A cysteine, one of two side by side in a strand, sits amid the site studied here on the dUTP diphosphatase of an Alphabaculovirus. The binder is a 92-residue minibinder. All structures and binding effects below come from computation, and none has been measured in a laboratory.

Target: MSSERDYEKKGTLSPLCCKIHLQRNAYMPKLITSKSAGYDLQTPVDFVIKARDSCAIDVGFRMELPLGVYAKIENHSTMTKHQIVVASDVVDNNNYKNNLRVNLFNHGKKSRHFKRGDKIAQIILKKYCIIPVIQVNALGLNCDEEKQEEETYV

Starting binder: MSEEEKEKLEKEQDEVFEEALKEPGLSEEELLRLIFIVMKDKDVEEVIAFLFPYEGKEGTLVNVILKNGDILPMSAKLLKEFAKKVEEELAQ

At the start, the binder's first strand pairs with the target strand running through L16, C17, C18 and I20. Its first helix lies against the target's K30 to I32 loop, and its second helix reaches the target's L13 and C17. All edits are to the binder.

## Trial 1: positions 36 and 51

Do F to E at position 36 and L to E at position 51 strengthen or weaken the predicted complex? They weaken it.

The binder's L51, in the first strand, packs against the target's C17, while F36 in the second helix grazes the target's Y7 and L13. The variant has no reliable placement, perhaps because charged glutamates suit these greasy contacts poorly. The starting design stays.

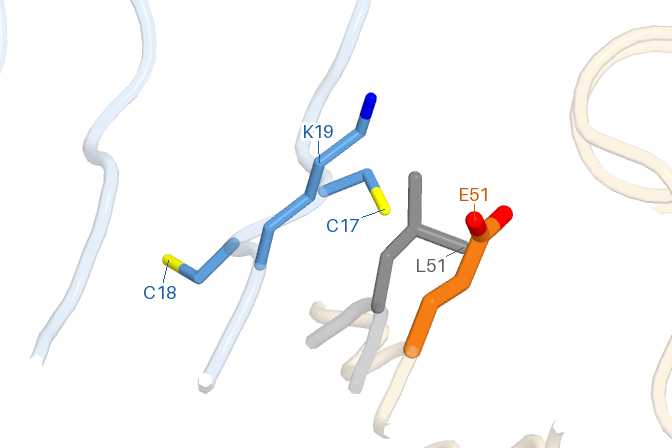
L to E at position 51 beside the target's C17, C18 and K19, with the old side chain gray, the new one orange and target residues blue. The close-ups each come from a single predicted structure, whose polar contacts are dashed; some don't hold up in repeat predictions, and the text doesn't count them.

## Trial 2: positions 40 and 61

Do K to L at position 40 and L to M at position 61 sacrifice predicted binding strength? Yes, a great deal of it.

The binder's K40 has no lasting target contact, and its L61 only brushes the target's M28. Such slight contacts do not explain why the variant finds no dependable binding position. Both edits are dropped.

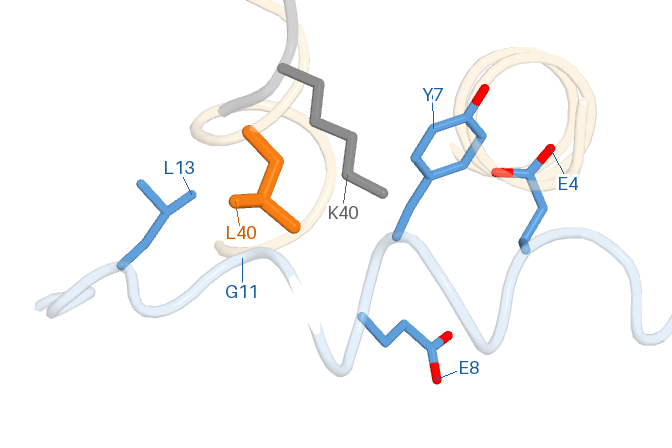
K to L at position 40, overlaid on the earlier pose, near the target's E4, Y7, E8 and L13.

## Trial 3: positions 53 and 87

Do P to A at position 53 and E to R at position 87 tend to improve or spoil predicted binding? They spoil it badly.

The binder's P53 rests on the target's H21, while E87, in the third helix, makes no regular target contact. The variant cannot be placed with confidence, and either edit could be responsible. Neither is kept.

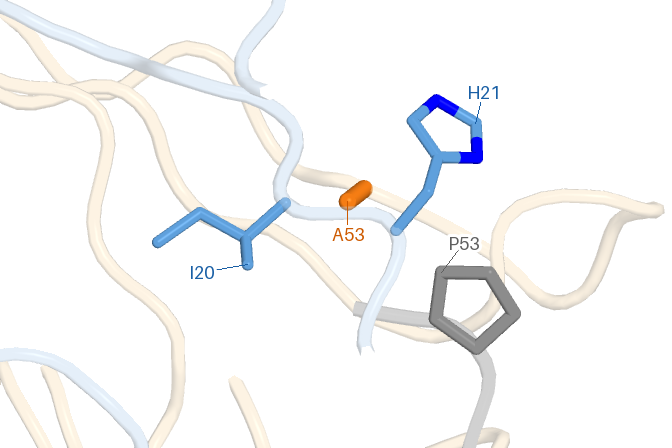
P to A at position 53, overlaid on the earlier pose, beside the target's I20 and H21.

## Trial 4: positions 49 and 50

Which way does predicted affinity move with A to Q at position 49 and F to H at position 50? Sharply downward.

The binder's A49 makes backbone hydrogen bonds with the target's L16 and C18, and F50 packs against the target's C18, I20 and Y39. No trustworthy pose remains. Glutamine may crowd the paired strands, and histidine may be too polar for that patch. The starting design stands.

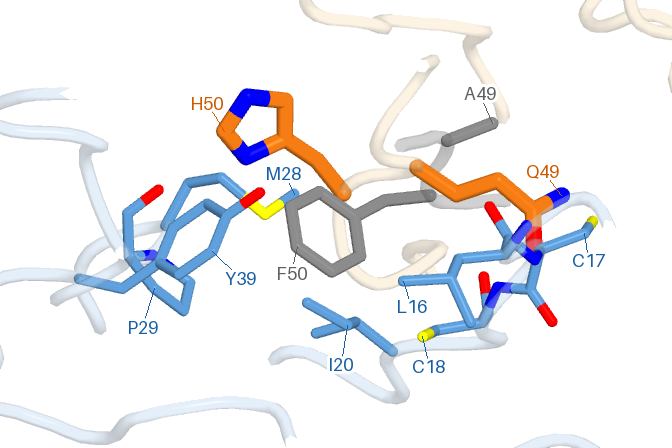
A to Q at position 49 and F to H at position 50, overlaid on the earlier pose, near the target's L16, C18, I20 and Y39.

## Trial 5: positions 33, 51 and 87

True or false: R to N at position 33, L to F at position 51 and E to L at position 87 would together beat the best design so far in predicted binding? False, they would underperform.

Binder positions 33 and 87 stay clear of the target. F51 keeps the backbone bonds and the target's C17, and also reaches K19. Despite some new packing elsewhere, the binder's L31 loses C17 and its F52 loses the target's I20, so the ring may displace its neighbors. The edits are discarded.

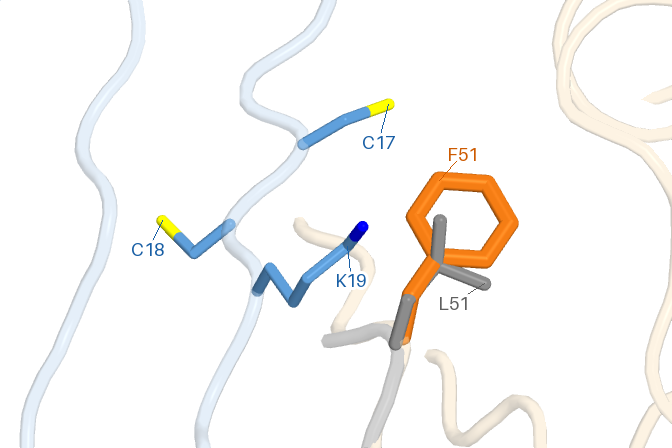
L to F at position 51 beside the target's C17, C18 and K19.

## Trial 6: positions 50 and 87

Do F to S at position 50 and E to L at position 87 strengthen or weaken the modelled complex? They weaken it greatly, and neither is kept.

No convincing pose emerges. Since the variant in trial 5 still docks with L87, suspicion falls on serine, which is too small and polar to cover the target's C18, I20 and Y39.

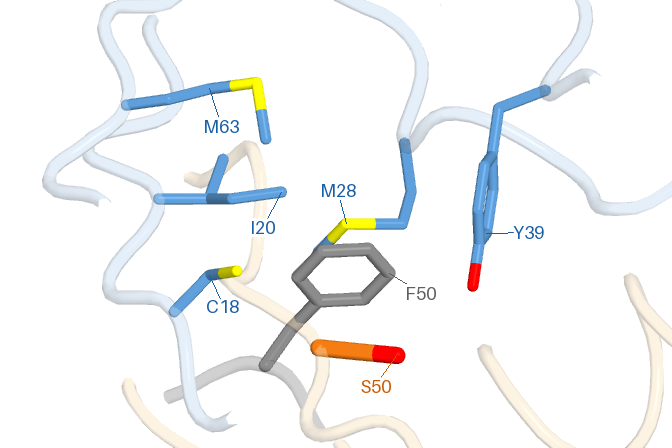
F to S at position 50, overlaid on the earlier pose, among the target's C18, I20, Y39 and M63.

## Trial 7: positions 28 and 51

Do E to W at position 28 and L to M at position 51 cost predicted binding strength? Yes, strength is sacrificed.

The binder's W28 packs on the target's C17, which glutamate only skimmed, and M51 keeps leucine's contacts. The contacts offer no clear reason for the decline. The starting design remains.

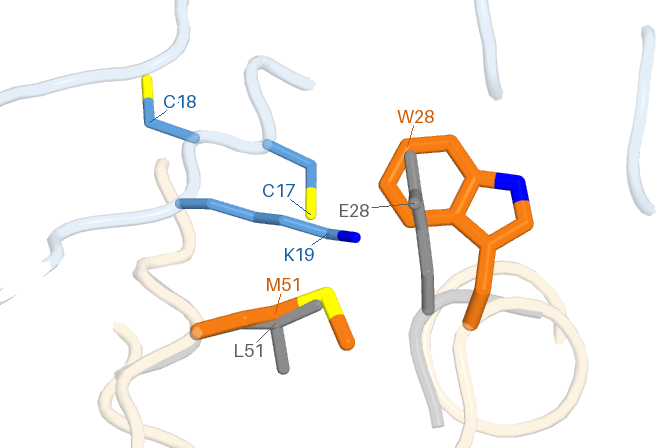
E to W at position 28 and L to M at position 51 around the target's C17, C18 and K19.

## Trial 8: positions 6 and 35

Are K to R at position 6 and I to F at position 35 expected to improve or spoil binding? They improve it.

In the first helix, R6 keeps lysine's packing on the target's I32 and adds a salt bridge to the target's D40, though it also nears the like-charged K119. In the second helix, F35 lies against the target's L13, S14 and P15, where isoleucine had no stable contact. Either gain could matter, and both edits carry forward.

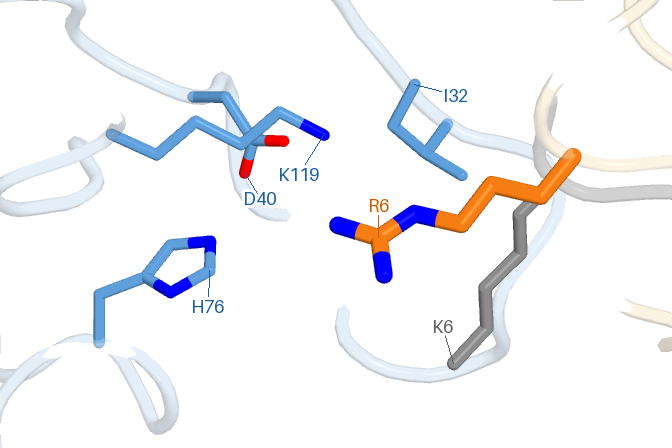
K to R at position 6 near the target's I32, D40 and K119.

## Trial 9: positions 10 and 32

Which direction does computed affinity take with E to D at position 10 and L to S at position 32? Downward.

The binder's D10 keeps the salt bridge to the target's K119 but leaves the target's I32, as do the binder's R6 and L9. Serine at position 32 only grazes the target's P15, losing leucine's light touch on L13. Shorter side chains probably loosen the packing, and both edits are set aside.

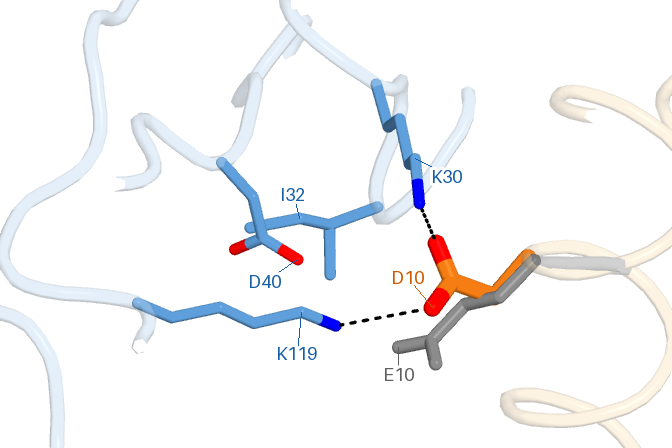
E to D at position 10 near the target's I32, D40 and K119.

## Trial 10: positions 32, 46 and 49

True or false: L to M at position 32, E to Q at position 46 and A to G at position 49 would together outperform the best design so far in predicted binding? True, they would.

The binder's M32 settles onto the target's P15, as does its V47. Q46 packs on the target's L13 and hydrogen-bonds to the S14 backbone, whereas glutamate merely brushed L16. G49 keeps the strand pairing but gives up alanine's contact with the target's C17, and the binder's F35 leaves L13. The credit cannot be divided, and all three edits are kept.

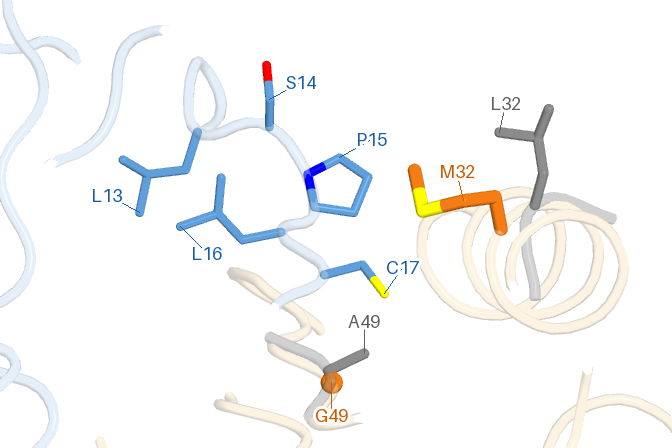
A to G at position 49 and L to M at position 32 along the target's L13 to C17.

## Trial 11: positions 51 and 71

Do L to F at position 51 and I to G at position 71 strengthen or weaken the predicted complex? They weaken it severely.

The binder's F51 again adds the target's K19. In the third strand, I71 packs against the target's L31, I32 and T33, a loop that glycine hardly reaches. That loss is a plausible cause, though F51 also features in the decline of trial 5. Neither edit stays.

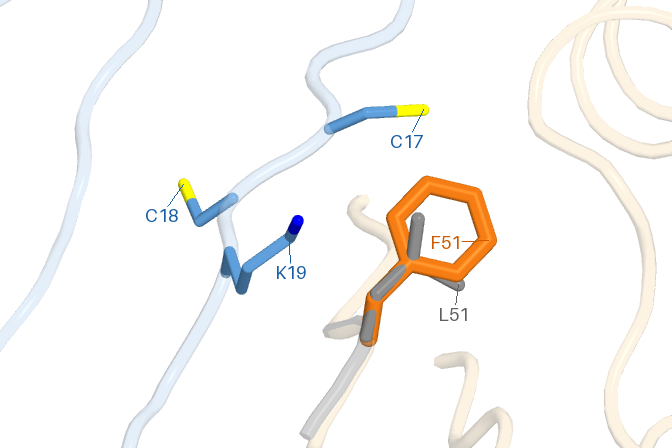
L to F at position 51 next to the target's C17, C18 and K19.

## Trial 12: positions 35 and 63

Do F to I at position 35 and N to Q at position 63 sacrifice modelled binding strength? Yes, heavily.

The binder's I35 still meets the target's P15, but Q63 loses asparagine's packing on the target's L31. The binder's L31, V47 and I48 also lose the target's C17, P15 and Y39, respectively. The smaller residue at position 35 may support this region less well, but its effect is not isolated. Both edits are dropped.

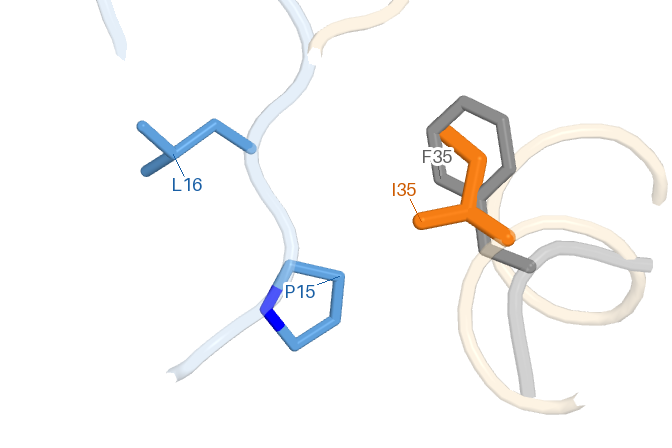
F to I at position 35 beside the target's P15 and L16.

## Trial 13: positions 13 and 53

Do Q to H at position 13 and P to E at position 53 tend to improve or spoil predicted binding? They tend to improve it.

The binder's H13 keeps the target's K30 and trades a hydrogen bond to the L31 backbone for packing on M28. E53 leaves the target's H21 but forms backbone hydrogen bonds with I20 and L22. Proline lacks a backbone NH, so replacing it plausibly extends the strand pairing. Alanine has that NH too, so trial 3 may reflect its accompanying edit or the earlier background. Both edits carry forward.

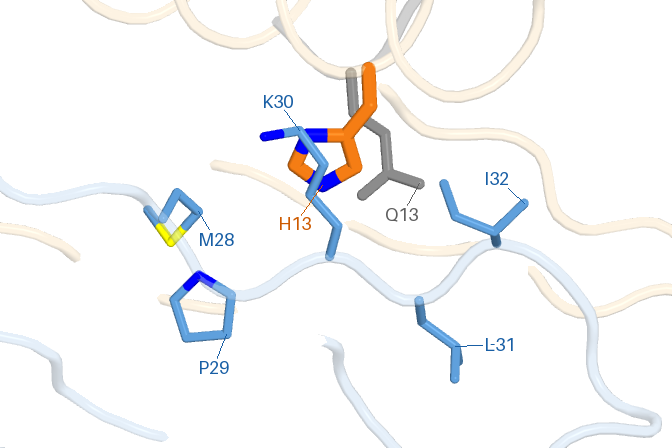
Q to H at position 13 near the target's M28, K30 and L31.

## Trial 14: positions 63 and 70

Which way does expected affinity move with N to D at position 63 and D to K at position 70? It stays about level.

By now, binder position 63 only skims the target's L31 and Y39 with either side chain, and position 70 makes no lasting contact. Charge seems to matter little here, and the edits are not adopted.

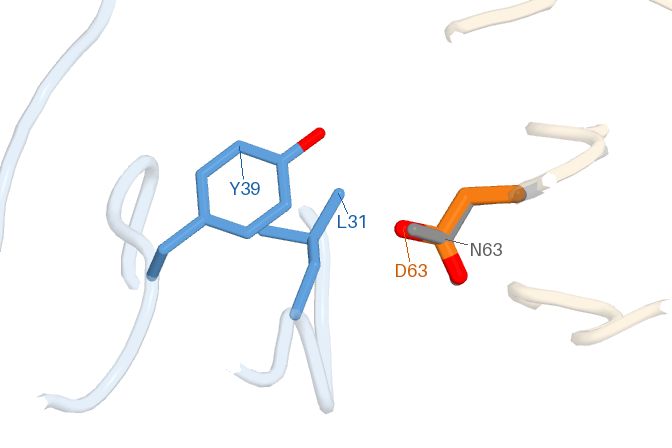
N to D at position 63 near the target's L31 and Y39.

## Trial 15: positions 14 and 36

True or false: D to N at position 14 and F to M at position 36 would beat the best design so far in predicted binding? False, the two would roughly tie.

The binder's N14 replaces a salt bridge to the target's K30 with a hydrogen bond, and M36 loses phenylalanine's contact with the target's Y7. Neither original interaction appears essential, but the best design so far stays.

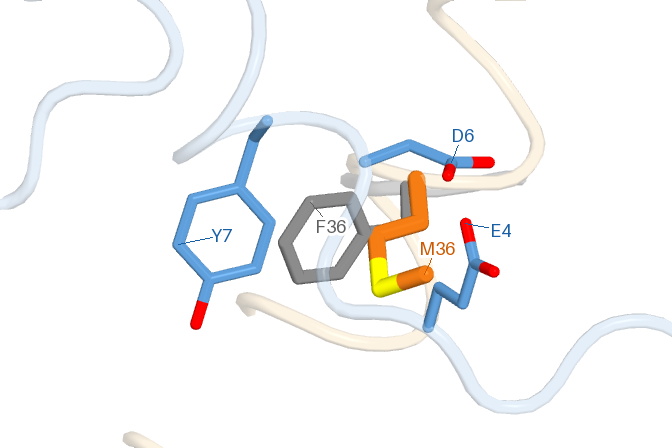
F to M at position 36 near the target's E4, D6 and Y7.

## Trial 16: positions 46 and 53

Do Q to D at position 46 and E to V at position 53 strengthen or weaken the computed complex? They do neither to any clear degree.

The binder's D46 lets go of the target's L13. V53 keeps the backbone bonds to the target's I20 and L22 and adds packing on H21, suggesting that the backbone matters more here than glutamate's charge. Neither edit is kept.

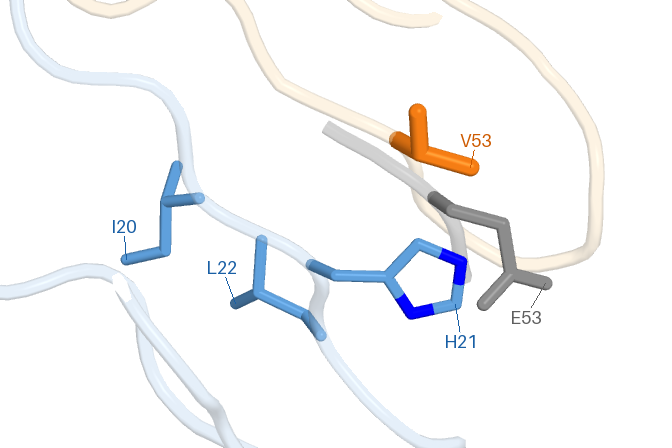
E to V at position 53 beside the target's I20, H21 and L22.

## What this target wants

The best design overall combines the edits of trials 8, 10 and 13. It is predicted to bind far better than the starting design, with a confidently modelled interface.

Final binder: MSEEEREKLEKEHDEVFEEALKEPGLSEEELMRLFFIVMKDKDVEQVIGFLFEYEGKEGTLVNVILKNGDILPMSAKLLKEFAKKVEEELAQ

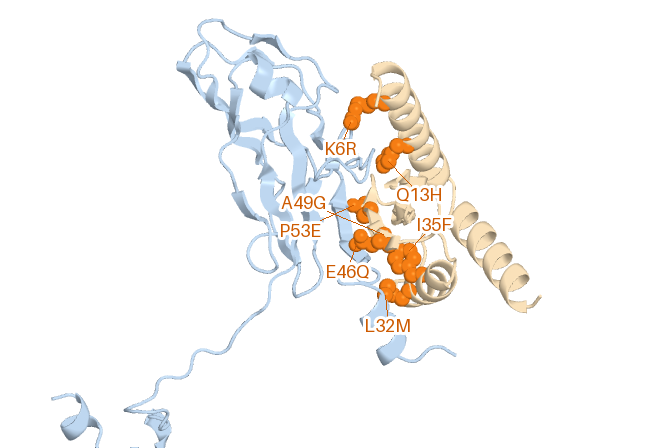
The final complex, with the target pale blue, the binder pale orange and side chains that differ from the start as orange spheres.

The predictions favor a binder strand paired with the target from L16 to L22. Along it, they favor a tiny residue at position 49, phenylalanine at 50 against the target's C18, I20 and Y39, leucine at 51 against C17, and a residue with a backbone NH, such as glutamate or valine, at 53.

On one flank, they favor sizeable hydrophobic side chains, the binder's M32 and F35, over the target's P15. On the other, the binder's R6 and E10 pack on the target's I32 while pairing with D40 and K119, its H13 covers M28 and K30, and its I71 lies along the target's L31 to S34 loop.

They disfavor polar residues at binder position 50, bulk at 49, the replacements tried at 51, and shorter side chains at 10, 32, 35 and 71. Because every trial combines edits, these preferences at single positions remain inferences.